A binder for this site on the conjugative transposon protein TraK has to cover greasy and charged groups that lie side by side. Leucines and aromatic rings share a helical surface with lysines and glutamates, and next to it runs a loop that mixes small hydrophobic residues with polar ones.

The target sequence: MVTGFALWKSYSFAEAQRQKIYVLDNGKSLMLALSQDVRQNRPVEAREHVRRFHELFFTLSPDKSAIEGNIKRSLLLADKSAFNYYKDLSEKGYYNRIISGNINQMIEIDSLRCDFDKYPYSVRTFARQIILRESSVTERSLVTRCRLLDAVRSDNNPQGFIIEGFEITENKDLQTLKR

The starting minibinder: SEEEERRRLEEQLDSAYAEAMRILREKREAEESGEADDEENERFERQVEEVQERMMEILSRLMQ

Predicted complex (target, then binder):
Amino acid sequence: MVTGFALWKSYSFAEAQRQKIYVLDNGKSLMLALSQDVRQNRPVEAREHVRRFHELFFTLSPDKSAIEGNIKRSLLLADKSAFNYYKDLSEKGYYNRIISGNINQMIEIDSLRCDFDKYPYSVRTFARQIILRESSVTERSLVTRCRLLDAVRSDNNPQGFIIEGFEITENKDLQTLKR
Amino acid sequence: SEEEERRRLEEQLDSAYAEAMRILREKREAEESGEADDEENERFERQVEEVQERMMEILSRLMQ
Repeated sequence: MVTGFALWKSYSFAEAQRQKIYVLDNGKSLMLALSQDVRQNRPVEAREHVRRFHELFFTLSPDKSAIEGNIKRSLLLADKSAFNYYKDLSEKGYYNRIISGNINQMIEIDSLRCDFDKYPYSVRTFARQIILRESSVTERSLVTRCRLLDAVRSDNNPQGFIIEGFEITENKDLQTLKR
Repeated sequence: SEEEERRRLEEQLDSAYAEAMRILREKREAEESGEADDEENERFERQVEEVQERMMEILSRLMQ
């Protein structure tokens, strides 16, 4: 038996923990409250999902297994659009040139601009690629956009999103410095 | 042939992406209607995990 005092203390305790747990009944109201708290954290999780995708997809060391591992994990975070981009690069020999040239490619994410007012959500990513060669270092701009779908959390998709319609809108040399 | 197997694997990957998108659409519709309970949510999660495992296997073969 739950009294009004006990319910009030439950509310007060939840607010002191910065959690919005308001009702203790047959479990459905509690699940709604937890679902609302998850939704409040979704902007953070969305940025982390998109950041993780870019880090995996665009960080390349001159090692075939490392490239394949990063790309495979990134492609589980996205739809076919990311695979089509990987396929195009692979067919053009891009990854083979990374390996044979002993090149390291890194990414620095400068900002993520997210719009959660409309579903599917949209994200624009502003980043720089650093391409380290034996004789030079090239910095390139990278601007991408995508949509973001709610999905299921798993070991291979911890934030529970799917990137849809991944598109590179800018990727050009900014500067090359000789070494 | 290797080209024929690669084409076959890409078709399987297309099917897996399509299946994942269908499952996620159904899940969202059930959530918006208020009809999803714990049992139905677990079913969607199992279906997505199965598709992801299949996608991982297909991708592993494509990248070899």

The structures and binding effects described here are computed, and however plausible, none has been measured. The binder meets the target with two helices. Each candidate carries two mutations in the binder and is compared with the template, the best design so far.

The first candidate is D14Q/E45F. On helix 1, D14 forms a salt bridge with the target's K80, and on helix 2, E45 rests against the target's V152. After these mutations, the binder is predicted to show about the same affinity as the template, which stays. Q14 still touches K80 without the charge pairing, while F45 keeps V152 and reaches the target's S154. Either the salt bridge matters little or the ring makes up for it.

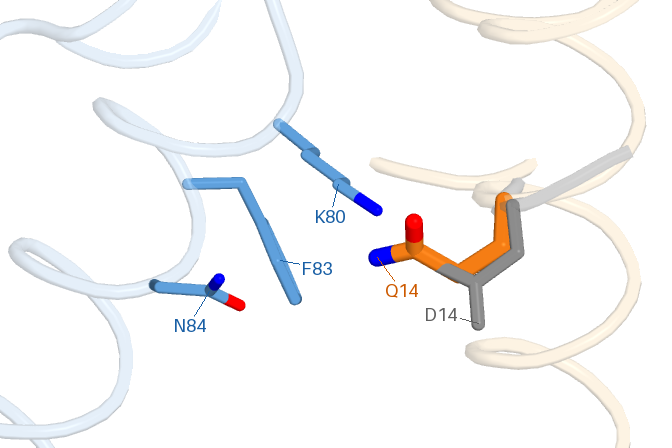
D14Q beside target K80, F83 and N84, with the old side chain in gray, the new one in orange and target residues in blue. Each close-up shows one of several predicted models, with close polar atoms joined by dashes; only those that persist from model to model count as bonds in the text.

E45Y/M56F puts rings in place of E45, next to the target's V152, and M56, which lies across the target's K72 and L76. This variant is predicted to engage the target less strongly than the template does. Both rings keep the old partners, so the contacts do not explain the loss. A flexible methionine may fit better than a rigid phenylalanine.

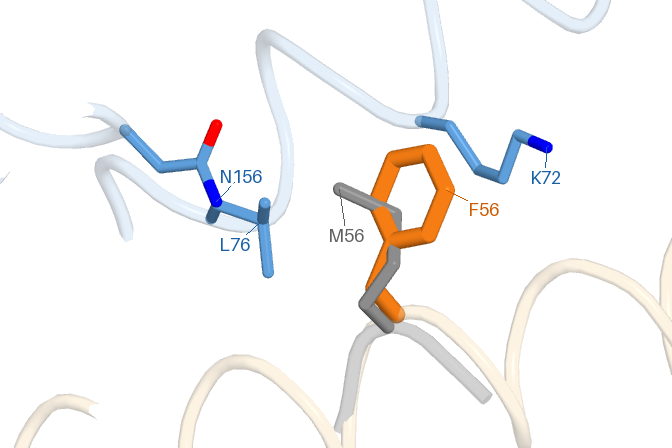
M56F with target K72, L76 and N156.

D14E/L24M lengthens the acid paired with the target's K80 and replaces the helix 1 leucine touching the target's A151. The predicted binding call is essentially no change, and the template is kept. E14 retains the salt bridge and M24 still meets A151, though the binder's R28 loses the target's Y119 and D150. These conservative swaps seem tolerated, with no net benefit.

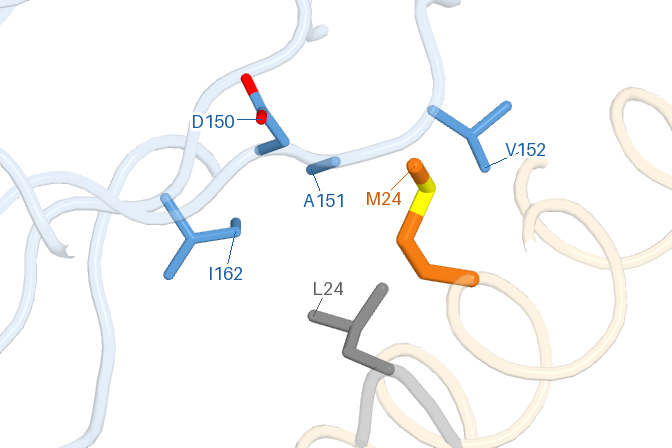
L24M with target D150, A151, V152 and I162.

L59I/M63Y alters the end of helix 2, where L59 sits against the target's K72, L75 and F83, and M63 against its E68, I71, K72 and Y86. With these mutations in place, the binder falls far short of the template in predicted binding. I59 no longer reaches F83, and Y63 loses K72. Both remain largely hydrophobic, which suggests that this patch selects for shape too.

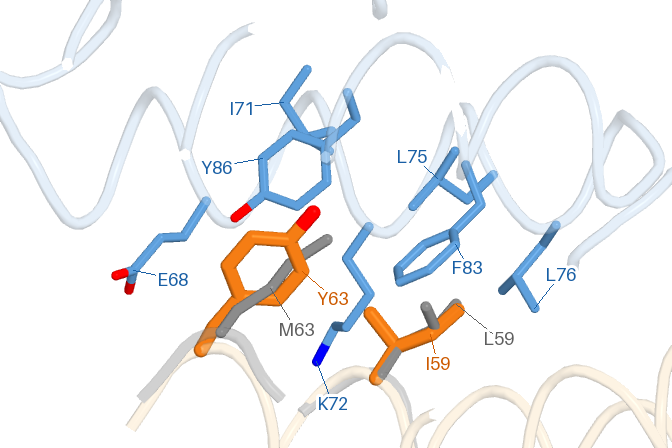
L59I and M63Y with target E68, I71, K72, L75, L76, F83 and Y86.

E45P/Q52V changes two helix 2 residues facing the target's loop: E45 touches V152, and Q52 hydrogen bonds to S154. If the binder undergoes these mutations, its complex is expected to form far less readily. No reliable bound arrangement emerges. Proline tends to disrupt a helix and valine's side chain cannot hydrogen bond, so either could be responsible.

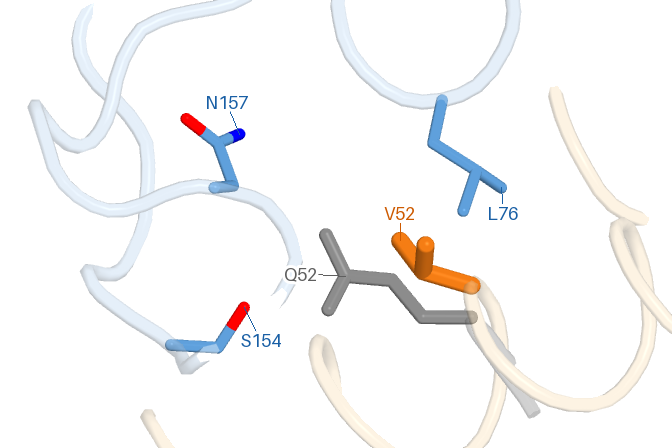
Q52V laid onto the template's pose, with target L76, S154 and N157.

R6K/Q52M replaces R6, which only grazes the target's K87 from helix 1, and again the glutamine bonded to the target's S154. After these mutations, the binder shows a large predicted loss in affinity, and the model cannot place it with confidence. Since R6K is a mild change at the rim, the likelier cause is methionine, which has glutamine's reach without its polar tip.

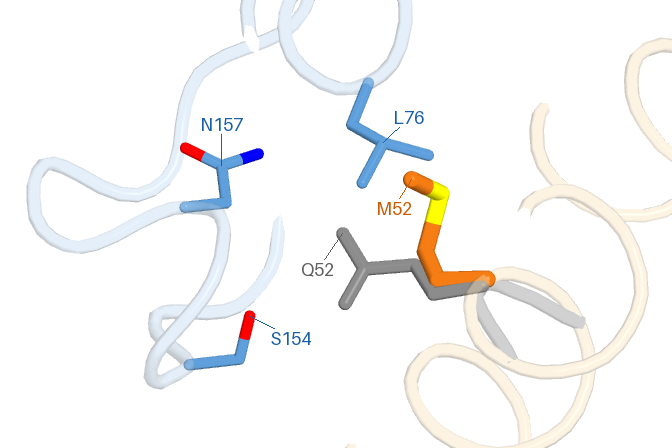
Q52M laid onto the template's pose, with target L76, S154 and N157.

E45N/L59G shortens the residue beside the target's V152 and removes the side chain lying on its K72, L75 and F83. This variant is predicted to engage the target far less strongly than the template does. Its position on the target is uncertain. Glycine probably leaves a hole in the hydrophobic patch and loosens the helix, although N45 may contribute.

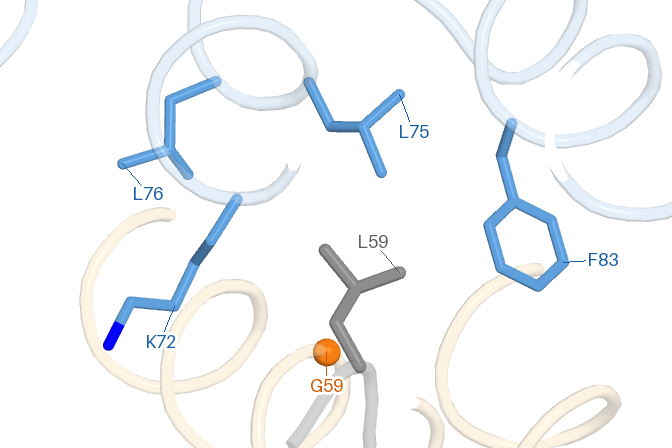
L59G with target K72, L75, L76 and F83.

Q52K/M63L changes the partner of the target's S154 and the methionine spanning its E68, I71, K72 and Y86. The predicted binding call is a loss. K52 keeps the hydrogen bond, but L63 no longer reaches E68. Elsewhere, the binder's D14 parts from the target's K80, and its M55 from the target's L76. The shorter leucine, or the added positive charge near a lysine-rich surface, may shift how the binder sits.

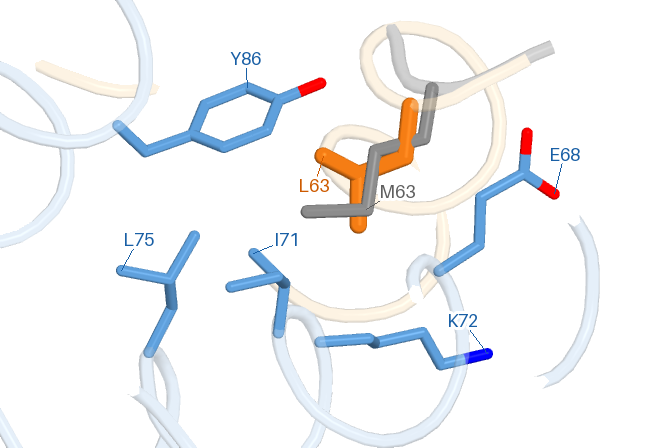
M63L with target E68, I71, K72, L75 and Y86.

D14P/S60L replaces two residues that hold target lysines: D14 pairs with K80, and S60 on helix 2 hydrogen bonds to K72. With these mutations in place, the binder is predicted to underperform the template by a wide margin. There is no dependable complex to inspect. Proline plausibly distorts helix 1, and leucine offers the lysine no polar partner.

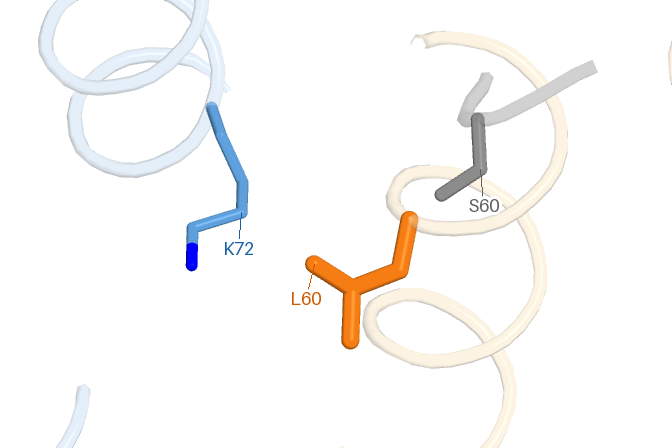
S60L with target K72.

Y17E/E45V exchanges the helix 1 tyrosine lying along the target's D79 and K80, and the glutamate at its V152. If the binder undergoes these mutations, its complex is expected to form less readily. E17 keeps both neighbors and hydrogen bonds to the backbone of K80. V45 touches the target's K28 as well as V152, and the binder's R28 gains a hydrogen bond to the target's Y119. These additions may be worth less than the tyrosine's broad ring, and an acid beside D79 could be unwelcome.

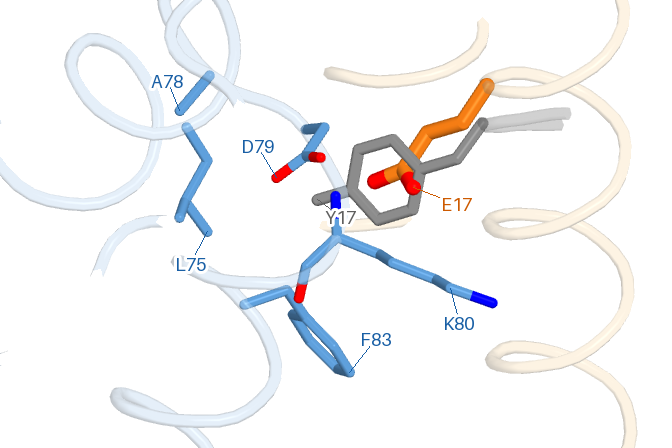
Y17E with target L75, A78, D79, K80 and F83.

R6Q/Y17T takes the charge from the rim residue near the target's K87 and shrinks the tyrosine on its D79 and K80. After these mutations, the predicted affinity is far below the template's. The model settles on no clear binding mode. Threonine covers much less surface and favors helices poorly, making it the stronger suspect.

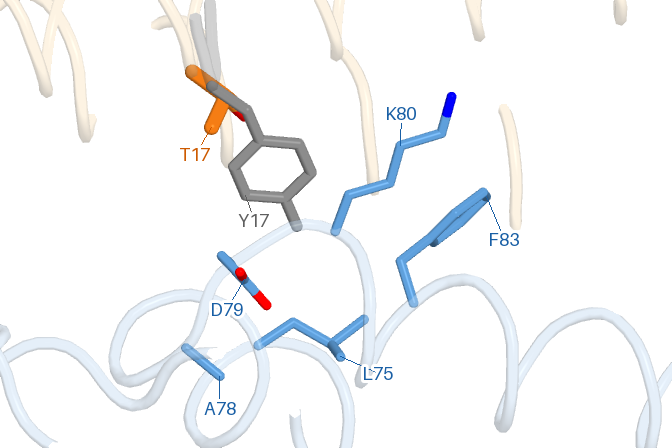
Y17T with target L75, A78, D79, K80 and F83.

Y17K/L59I changes that same tyrosine together with the leucine against the target's K72, L75 and F83. This variant is predicted to engage the target far less strongly than the template does, with no trustworthy placement. Lysine removes the ring and brings a positive charge toward the target's K80. However, L59I has already appeared in a large predicted loss, so the blame cannot be assigned.

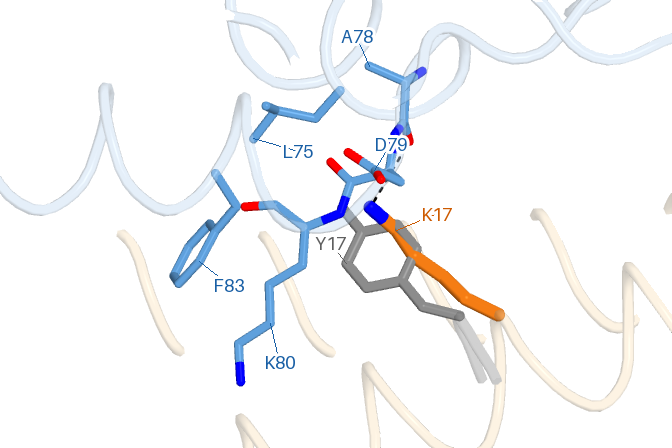
Y17K with target L75, A78, D79, K80 and F83.

D14S/E45R removes two acids, the one bridged to the target's K80 and the one resting on its V152. The predicted binding call is a gain, and this candidate becomes the template. S14 touches K80 and hydrogen bonds to it, so a salt bridge is evidently dispensable here. R45 lies against V152, probably through the hydrocarbon part of its side chain. Reducing the binder's considerable negative charge may also help, but neither mutation can be credited alone.

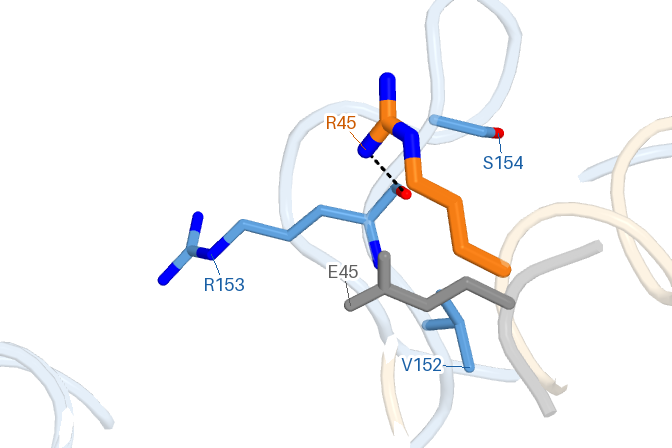
E45R with target V152, R153 and S154.

On this new template, E10Q/L59Y changes the leucine on the target's K72, L75 and F83, and a helix 1 glutamate that pairs with the target's K87 while lying near its like-charged E91. With these mutations in place, the binder trails the template badly in predicted binding. Q10 loses the salt bridge and only brushes the target's K80 and K87. Y59 keeps the leucine's partners, but the binder's Y17 leaves the target's F83, and its R45 leaves V152. The binder's L24 now touches the target's D150, and its E49 comes near the target's acidic D155. The bulky ring may be levering the binder out of position, compounding the lost charge pair.

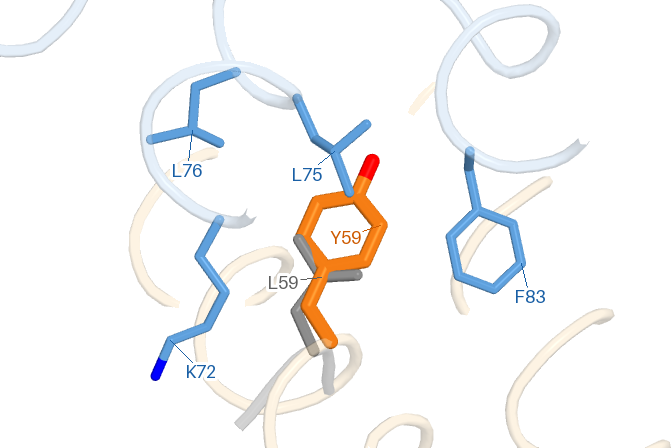
L59Y with target K72, L75, L76 and F83.

L13I/M63D alters L13, which meets the target's F83 from helix 1, and the methionine reaching its E68, I71, K72 and Y86. If the binder undergoes these mutations, its complex is expected to form much less readily. No convincing bound structure results. Aspartate would put a short, charged group against hydrophobic residues and near E68, likely a greater disturbance than the isoleucine.

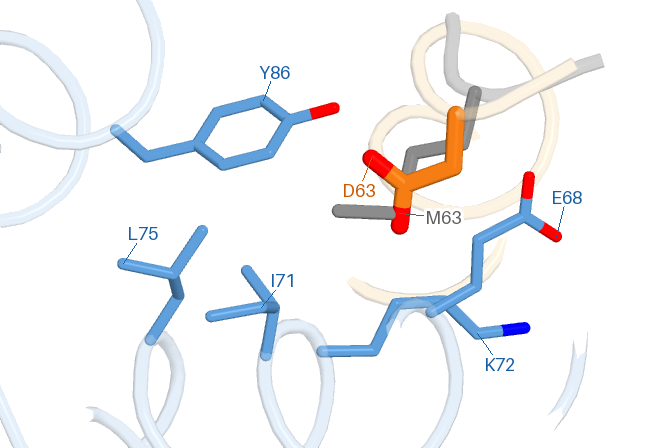
M63D laid onto the template's pose, with target E68, I71, K72, L75 and Y86.

E31L/L62N replaces E31 on helix 1, which has no lasting contact with the target, and L62 on helix 2, which lies on the target's F83. After these mutations, the binder shows a steep predicted drop in affinity, and its placement is unresolved. A polar asparagine is probably a poor cover for the F83 ring, though L31 could also affect the binder's own fold.

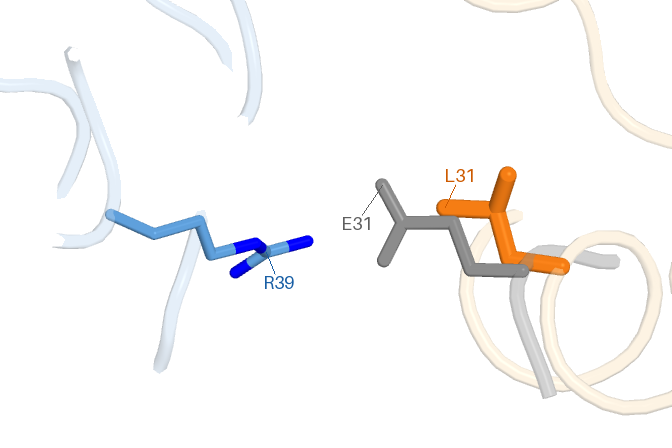
E31L laid onto the template's pose, with target R39.

V48F/M55F enlarges two helix 2 residues, V48 on the target's V152 and M55 on its L76. This variant is predicted to engage the target less strongly than the template does. Both rings keep those partners, with F48 adding the target's I162 and F55 its L75, but the binder's M56 loses the target's K72. The extra bulk may hold the helix away from its best fit.

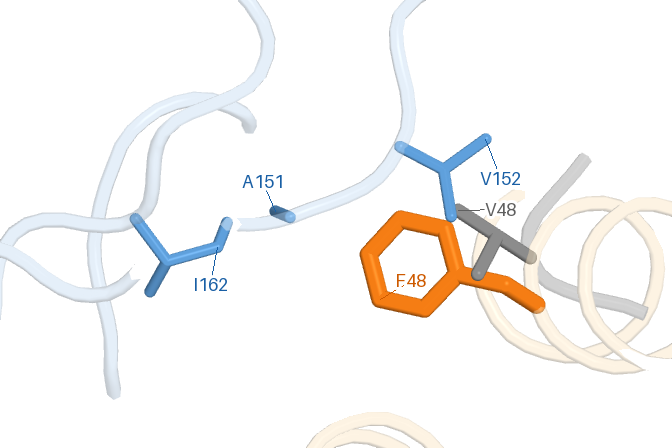
V48F with target A151, V152 and I162.

Q52E/M55I changes the glutamine bonded to the target's S154 and the methionine on its L76. The predicted binding call is a gain, and this candidate becomes the template. E52 keeps the hydrogen bond and I55 keeps L76, while the binder's Y17 slips off the target's F83. The contacts alone do not explain the improvement. A carboxylate may accept the serine's hydrogen bond more strongly, or the compact isoleucine may pack with less loss of freedom.

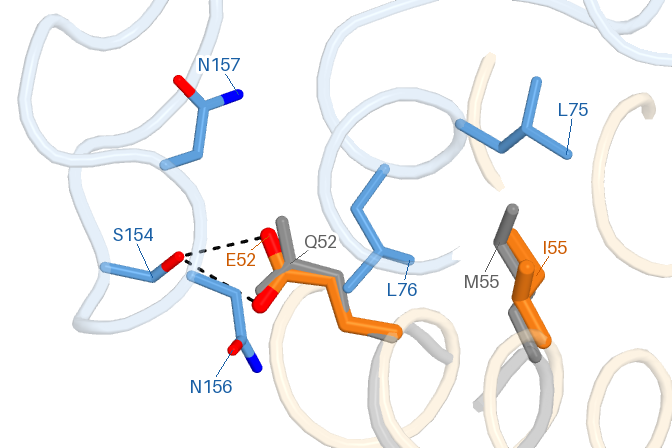
Q52E and M55I with target L75, L76, S154, N156 and N157.

The best design overall carries D14S/E45R/Q52E/M55I. It has a confidently modelled interface and is predicted to bind far better than the starting design.

Its sequence: SEEEERRRLEEQLSSAYAEAMRILREKREAEESGEADDEENERFRRQVEEVEERIMEILSRLMQ

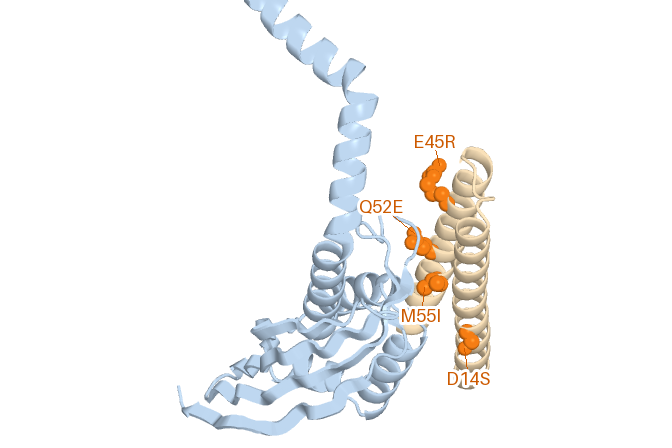
The final complex, with the target in pale blue, the binder in pale orange and the side chains that differ from the start as orange spheres.

Because the mutations come in pairs, the preferences of single positions are inferences. The predictions favor a closely fitted hydrophobic center, with the binder's L13, L59 and L62 around the target's F83, I55 and M56 on its L76, and M63 reaching its I71 and Y86. They also favor keeping the binder's Y17 along the target's D79 and K80, and its small V48 on the target's V152.

Around this center, the predictions favor polar partners for the target's polar groups: binder E10 for K87, S14 for K80, S60 for K72, and a hydrogen-bonding residue at 52 for S154, with glutamate in the best design. Binder position 45 accommodates a long arginine beside the target's V152. The predictions argue against proline or glycine within the helices, added aromatic bulk along helix 2 from position 48 onward, polar replacements at 62 or 63, and nonpolar ones at 52 or 60. Even a swap for a similar side chain looks risky at 59 and 63, and extra contacts alone are no sign of better predicted binding.